# Mutating a helical minibinder against a Streptomyces tetratricopeptide repeat protein

Target sequence, possibly one domain of the protein: MEWFERARAAEETHDWDTAIDLLDRARDGDRGALYVLVRLLCETGRSEEARRAVLSIAPDDTYAHHILEPHRPPPLGTT

Starting binder: MSKSKKAARREFRRVVLDVIDIIEEIAEEEGLTDKEFKEVIKVAKKEIKKGAKKLKKAPAKKAKKASRKITRTIKKKLKKFVRKLRKAA

Predicted complex (target, then binder):
Amino acid sequence: MEWFERARAAEETHDWDTAIDLLDRARDGDRGALYVLVRLLCETGRSEEARRAVLSIAPDDTYAHHILEPHRPPPLGTT
Amino acid sequence: MSKSKKAARREFRRVVLDVIDIIEEIAEEEGLTDKEFKEVIKVAKKEIKKGAKKLKKAPAKKAKKASRKITRTIKKKLKKFVRKLRKAA
Repeated sequence: MEWFERARAAEETHDWDTAIDLLDRARDGDRGALYVLVRLLCETGRSEEARRAVLSIAPDDTYAHHILEPHRPPPLGTT
Repeated sequence: MSKSKKAARREFRRVVLDVIDIIEEIAEEEGLTDKEFKEVIKVAKKEIKKGAKKLKKAPAKKAKKASRKITRTIKKKLKKFVRKLRKAA
């Protein structure tokens, strides 16, 4: 939970060195860190980076892939 | 916040996100093990901290040039570090 709060605070305060910690923790198997990292990358227009990270760290994680999809816009009739 | 500090923060964000991409690109190209990946992360964190200090000192009009140089330096150091790991193995 600490890493999640720090990651959110980093984005809000623009303290980006915490984003590298997210990658580190995600590699250690912390799936919450992975999801925050993936969302951060997608929100900043780096969805290719996010997809690469998921495939590298947890390729079988269906929730991570869910975050990667433009997963929210389709309910309004777009693909 | 001063114009210089705003520019530095913006460019630092760019550096960090670019370095994350560089790390994953290297991991894919080299087929890094989990252990090797973790060592690359440690080096990357150290180099990012050094780059942050340099960006804070850069004037606003040089912030973009400074961030590009820092990113390029980090990429070069990470690739060199991986080659050292592979030779020692």

The site on this tetratricopeptide repeat protein had a hydrophobic center, formed by target W16, A19, I20 and L23. Beside it lay the target's acidic D21, D24, D28 and E49 and basic R27, R46 and R52. The binder met this surface with its first two helices.

All structures and binding outcomes here were predicted computationally, not measured. Each candidate was made from, and compared with, the working design, meaning the best so far.

## V to A at position 16, K to Y at 45

Binder V16 rested on target W16 and I20, while binder K45 touched target I20 and paired with target D21. The candidate was predicted to bind much more weakly. No reliable pose emerged, perhaps because hydrophobic bulk and a salt bridge were removed together.

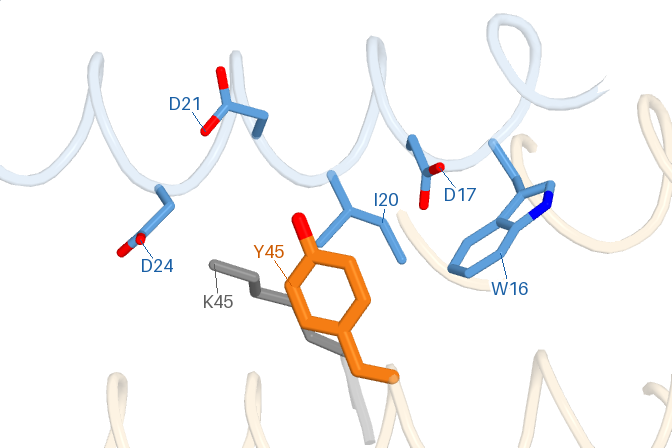
K to Y at position 45 near target I20 and D21, with old side chains gray, new ones orange and target residues blue. Only one of the repeated predictions is pictured each time, with dashes for its possible hydrogen bonds; the text follows the consensus of the predictions, so the two can differ.

## R to L at position 9, I to N at 23, F to Q at 37, K to N at 45

Binder R9 touched target H14, binder I23 and F37 covered target L23, and binder K45 paired with target D21. Predicted affinity decreased sharply. The placement was uncertain, but polar amides would probably cover a leucine poorly.

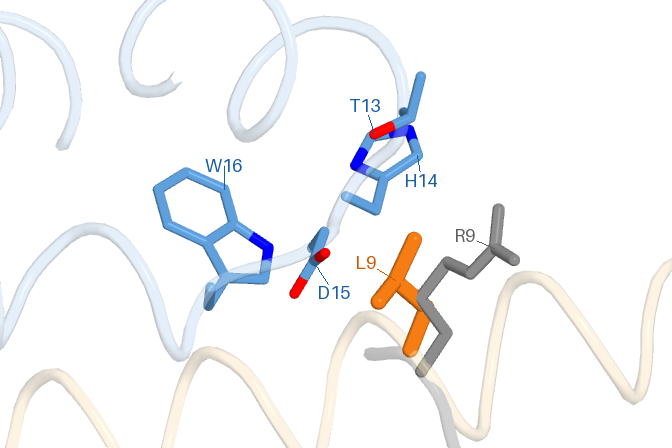
R to L at position 9, overlaid on the earlier pose, near target H14 and W16.

## L to I at position 17, F to L at 37, I to L at 41

Binder L17 lay against target T44 and R46, binder F37 against target L23 and R27, and binder I41 against target I20 and D24. These mutations were computed to be strongly unfavorable, leaving no dependable pose. All preserved hydrophobicity, suggesting that shape also mattered.

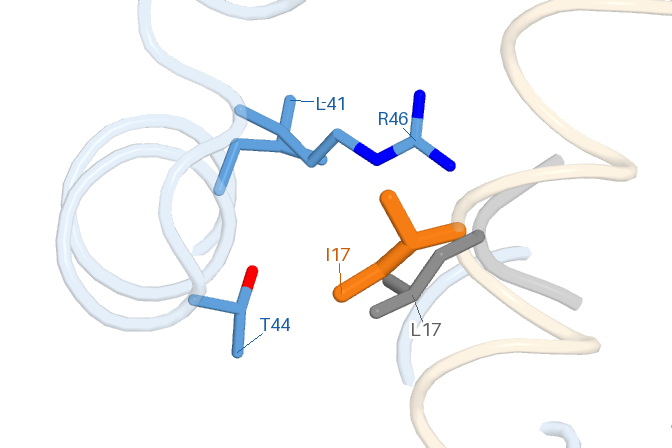
L to I at position 17 near target L41, T44 and R46.

## R to F at position 14, D to T at 34, F to L at 37

Binder R14 grazed target R46, binder D34 had no stable partner, and binder F37 covered target L23 and R27. The combination was expected to hurt. Its pose was unresolved, though losing the broad aromatic ring at 37 may have contributed.

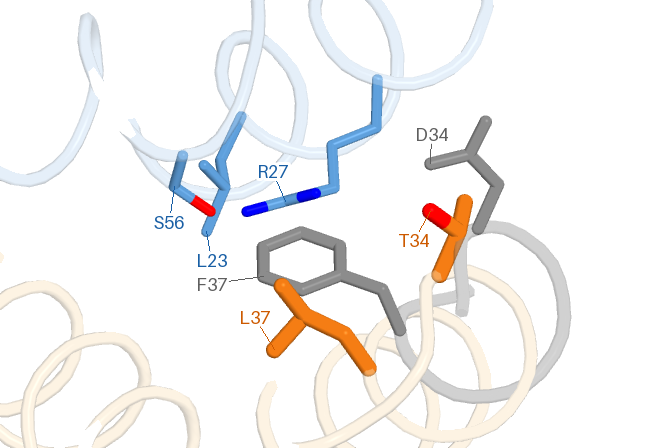
F to L at position 37 and D to T at 34, with target L23 and R27.

## R to E at position 9, E to R at 24, D to N at 34, K to F at 38

Binder R9 touched target H14, and binder D34 had no lasting contact. Binder E24 touched target L23 and hydrogen-bonded to target S56, while binder K38 bridged target D24 and D28. Predicted binding was far worse, with no trustworthy pose. One possible cause was that phenylalanine could not replace lysine's salt bridges.

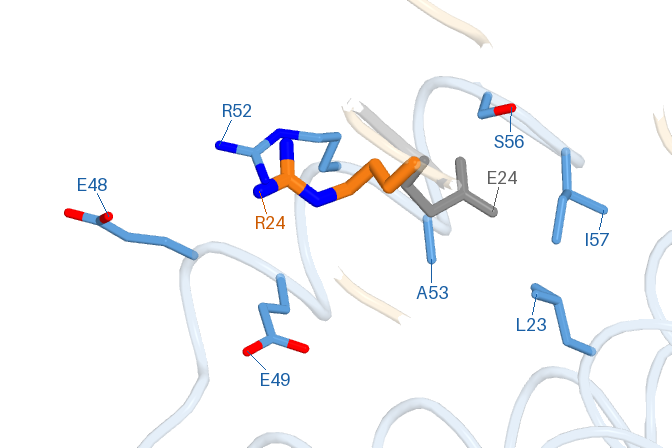
E to R at position 24, overlaid on the earlier pose, near target L23, R52 and S56.

## E to P at position 24, E to R at 28, F to L at 37, K to M at 38

Binder E24 and F37 shared target L23, binder E28 brushed target R52, and binder K38 paired with target D24 and D28. Predicted affinity fell steeply, and the model found no convincing placement. Proline may have disrupted the first helix, and methionine offered the acids no charge.

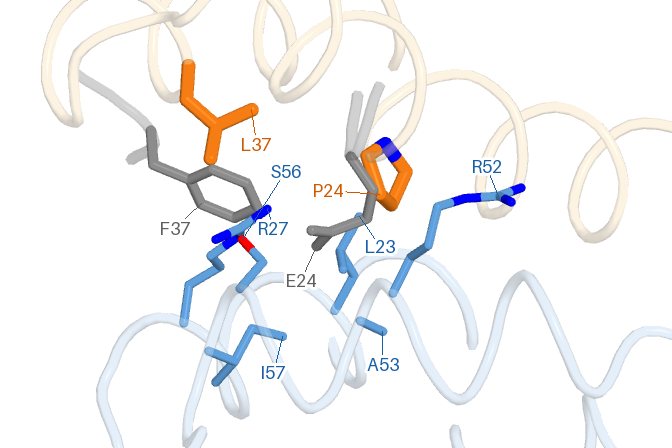
E to P at position 24 and F to L at 37, with target L23, R27 and S56.

## L to V at position 17, I to M at 20

Binder L17 contacted target T44 and R46, and binder I20 sat on target A19 and I20. The pair was expected to hurt badly. No pose was reliable, but valine may have been too short at 17, or methionine too long at 20.

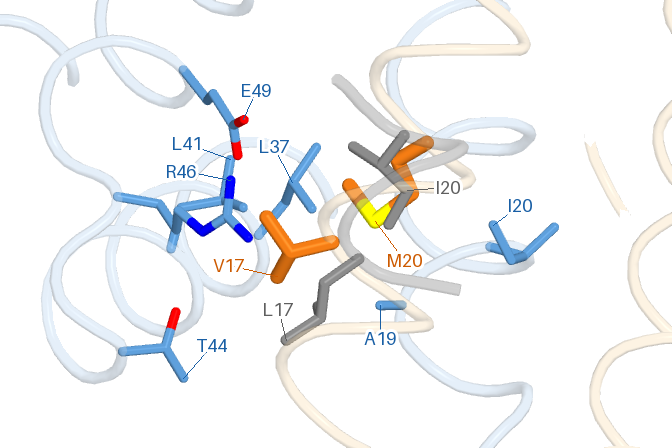
L to V at position 17 and I to M at 20, near target A19, I20 and T44.

## F to T at position 12, I to V at 20, F to K at 81

Binder F12 leaned on target W16, binder I20 on target A19 and I20, and binder F81 made no steady contact. This candidate was predicted to bind more tightly and became the working design. Binder T12 still touched target W16, binder V20 retained target A19, and binder V16 lost target I20. The contacts did not explain the gain.

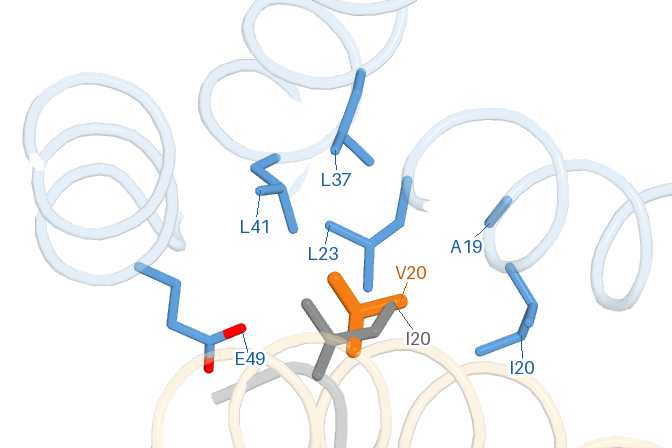
I to V at position 20 near target A19, I20 and L41.

## R to K at position 14, L to T at 17, E to V at 25

Binder L17 now nestled against target L40, T44 and R46, while binder R14 and E25 only skimmed target R46 and R52, respectively. The mutations were computed to be highly unfavorable. Binder T17 touched target L41 and T44 and hydrogen-bonded to target R46, but lost target L40. Like isoleucine and valine, threonine branches near the backbone, a shape that may have fitted poorly here.

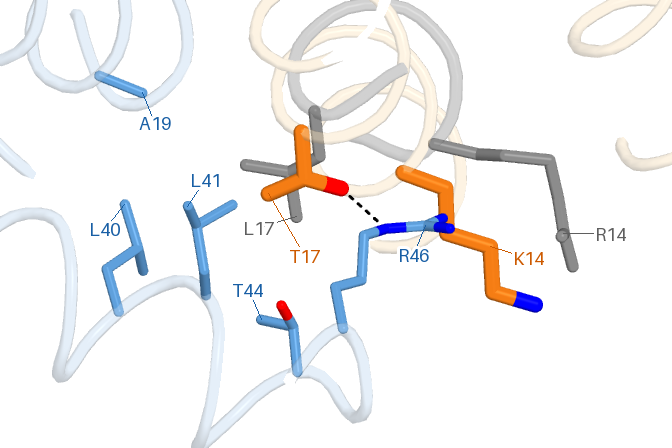
L to T at position 17 and R to K at 14, near target L40, T44 and R46.

## R to E at position 9, D to E at 21, F to H at 37, A to S at 52

Binder D21 paired with target R52 but crowded the like-charged target E49. Binder F37 covered target L23 and R27, binder R9 grazed target E12, and binder A52 had no steady partner. Predicted affinity decreased. Binder E21 switched to target R46, still near target E49. Binder H37 hydrogen-bonded to target R27 but left target L23, possibly a poor trade.

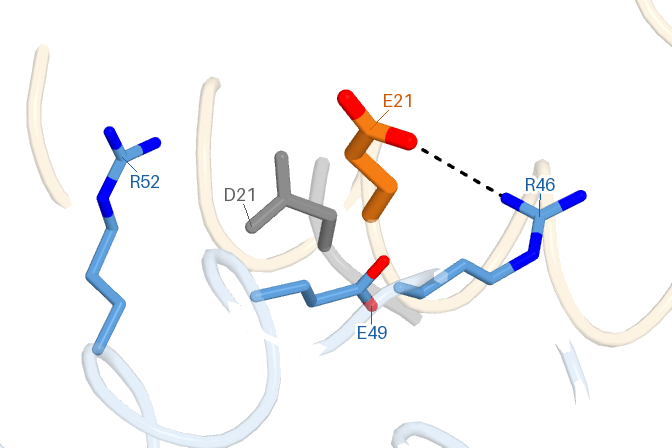
D to E at position 21 among target R46, E49 and R52.

## D to L at position 18, L to I at 32

Binder D18 formed a salt bridge with target R46, and binder loop residue L32 brushed target R27. The candidate was predicted to bind far worse. Both replacements made only glancing contact, making the lost salt bridge the likelier cause.

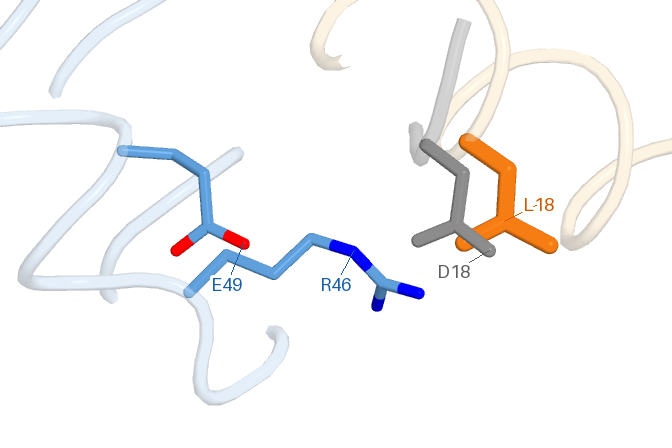
D to L at position 18 near target R46 and E49.

## D to G at position 21, K to F at 56

Binder D21 sat between target E49 and R52, while binder K56 had no stable target contact. The mutations were expected to help, and both were carried forward. Binder V20 gained target L37 and L41, and binder E24 gained target A53. Glycine probably relieved repulsion from target E49 and allowed closer packing, although an indirect effect of binder F56 remained possible.

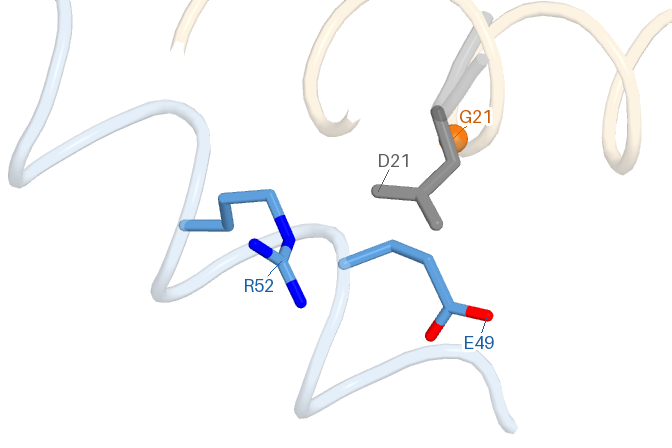
D to G at position 21 beside target E49 and R52.

## D to N at position 18, F to E at 37

Binder D18 paired with target R46, and binder F37 lay across target L23 and R27. Weaker binding was predicted. Binder N18 kept only a hydrogen bond to its arginine. Binder E37 formed a salt bridge with target R27 but lost target L23, so the new charge pair apparently did not offset the losses.

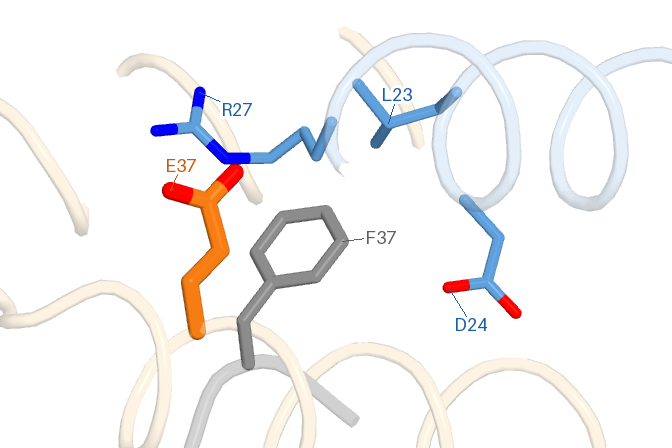
F to E at position 37 near target L23, D24 and R27.

## E to D at position 24, F to L at 37, K to Y at 49

Binder E24 contacted target L23, R52, A53 and S56, binder F37 covered target L23 and R27, and binder K49 skimmed target W16 and D17. Predicted affinity dropped greatly. Binder D24 paired with target R27 but lost target R52 and A53, binder L37 lost target L23, and binder Y49 touched target A10. Binder V20 also left target L37 and L41, suggesting looser central packing.

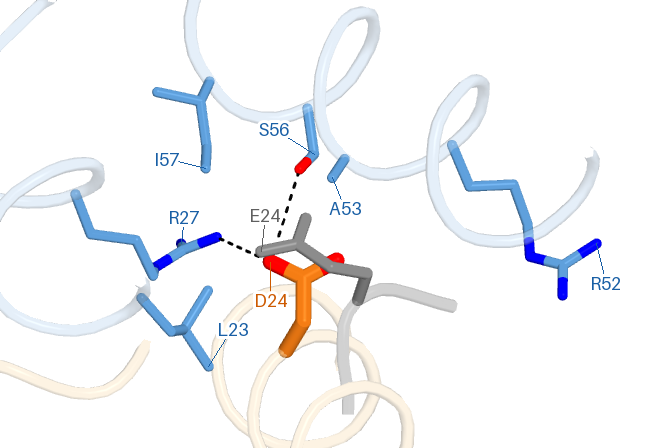
E to D at position 24 near target L23, R27, R52 and S56.

## I to M at position 23, E to R at 24

Binder I23 and E24 both touched target L23, with the glutamate also reaching target R52, A53 and S56. Predicted binding was essentially unchanged, and the working design stayed. Binder M23 moved to target I20. Binder R24 kept its packing and paired with target E49, but lay near the like-charged target R52, so gains and losses may have canceled.

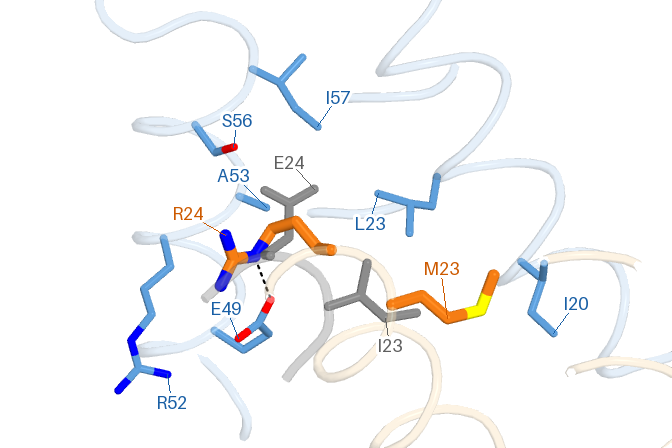
I to M at position 23 and E to R at 24, near target L23, E49 and R52.

## G to D at position 21, I to F at 23, K to R at 45, I to Y at 48

Binder G21 grazed target E49, binder I23 touched target L23, binder K45 met target I20 and D21, and binder I48 met target W16 and I20. The set was computed to be very unfavorable. Binder R45 bridged target D21 and D24, but binder D21 again crowded target E49. Binder T12 and Y48 lost target W16, and binder V20 lost target I20 and L41. Larger side chains may have held the helices away.

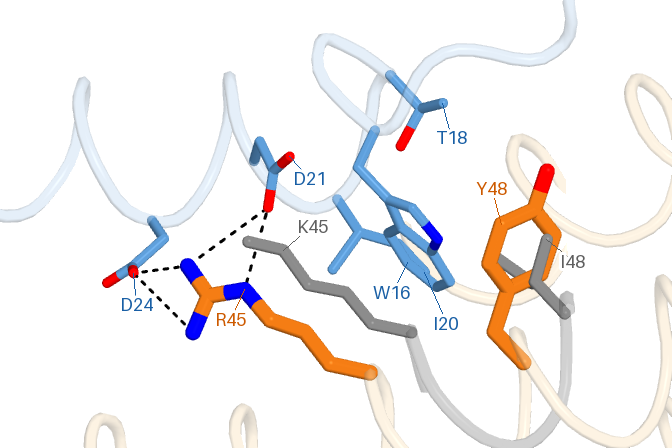
K to R at position 45 and I to Y at 48, near target W16, I20 and D21.

## R to E at position 14, E to L at 24, I to V at 48, K to R at 49

Binder R14 faced the like-charged target R46, and binder E24 touched target L23, R52, A53 and S56. Binder I48 rested on target W16 and I20, while binder K49 brushed target W16 and D17. Predicted affinity increased, and all four mutations were kept. Binder E14 paired with target R46 and binder R49 with target D17. Binder L24 preserved the packing without the hydrogen bond to target S56, and binder V48 only grazed target I20. Better charge matching probably contributed, though no mutation was tested alone.

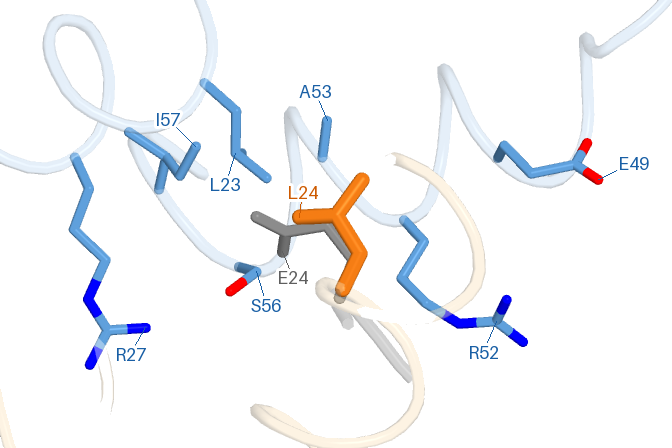
E to L at position 24 near target L23, R52 and A53.

## The final design

This last candidate was the best overall and was predicted, with a confident interface, to bind far better than the start. It carried the binder substitutions T12, E14, V20, G21, L24, V48, R49, F56 and K81.

Final binder: MSKSKKAARRETREVVLDVVGIILEIAEEEGLTDKEFKEVIKVAKKEVRKGAKKLFKAPAKKAKKASRKITRTIKKKLKKKVRKLRKAA

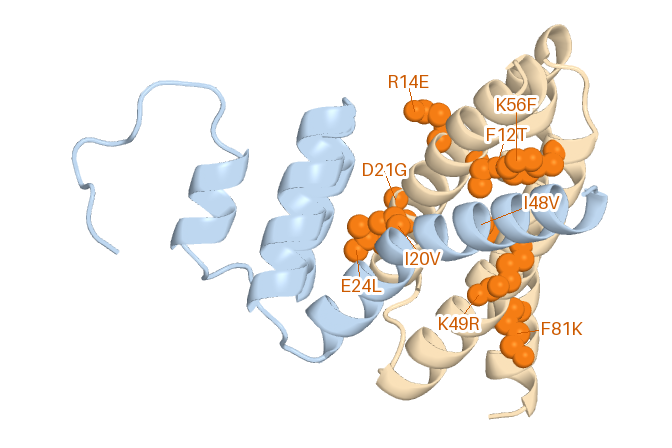
The final complex, with the target pale blue, the binder pale orange and side chains that differ from the start as orange spheres.

## What the predictions favored

The predictions favored a compact hydrophobic center: binder V16, V20 and I41 around target I20, and binder I23, L24 and F37 around target L23. Leucine suited position 17 beside target L40 and T44, and a side-chain-free glycine suited position 21 beside target E49.

Around that center they favored complementary charges. Binder acids at 14 and 18 met target R46, and those at 28 and 34 met target R52 and R27, respectively. Binder bases met the target's acids: K38 with target D24 and D28, K45 with target D21, and R49 with target D17.

Every candidate that replaced binder L17, D18, F37, K38 or K45 was predicted to bind worse, although each carried multiple mutations. The predictions also argued against an acid at 21, proline in the first helix, and trading central packing for extra polar contacts.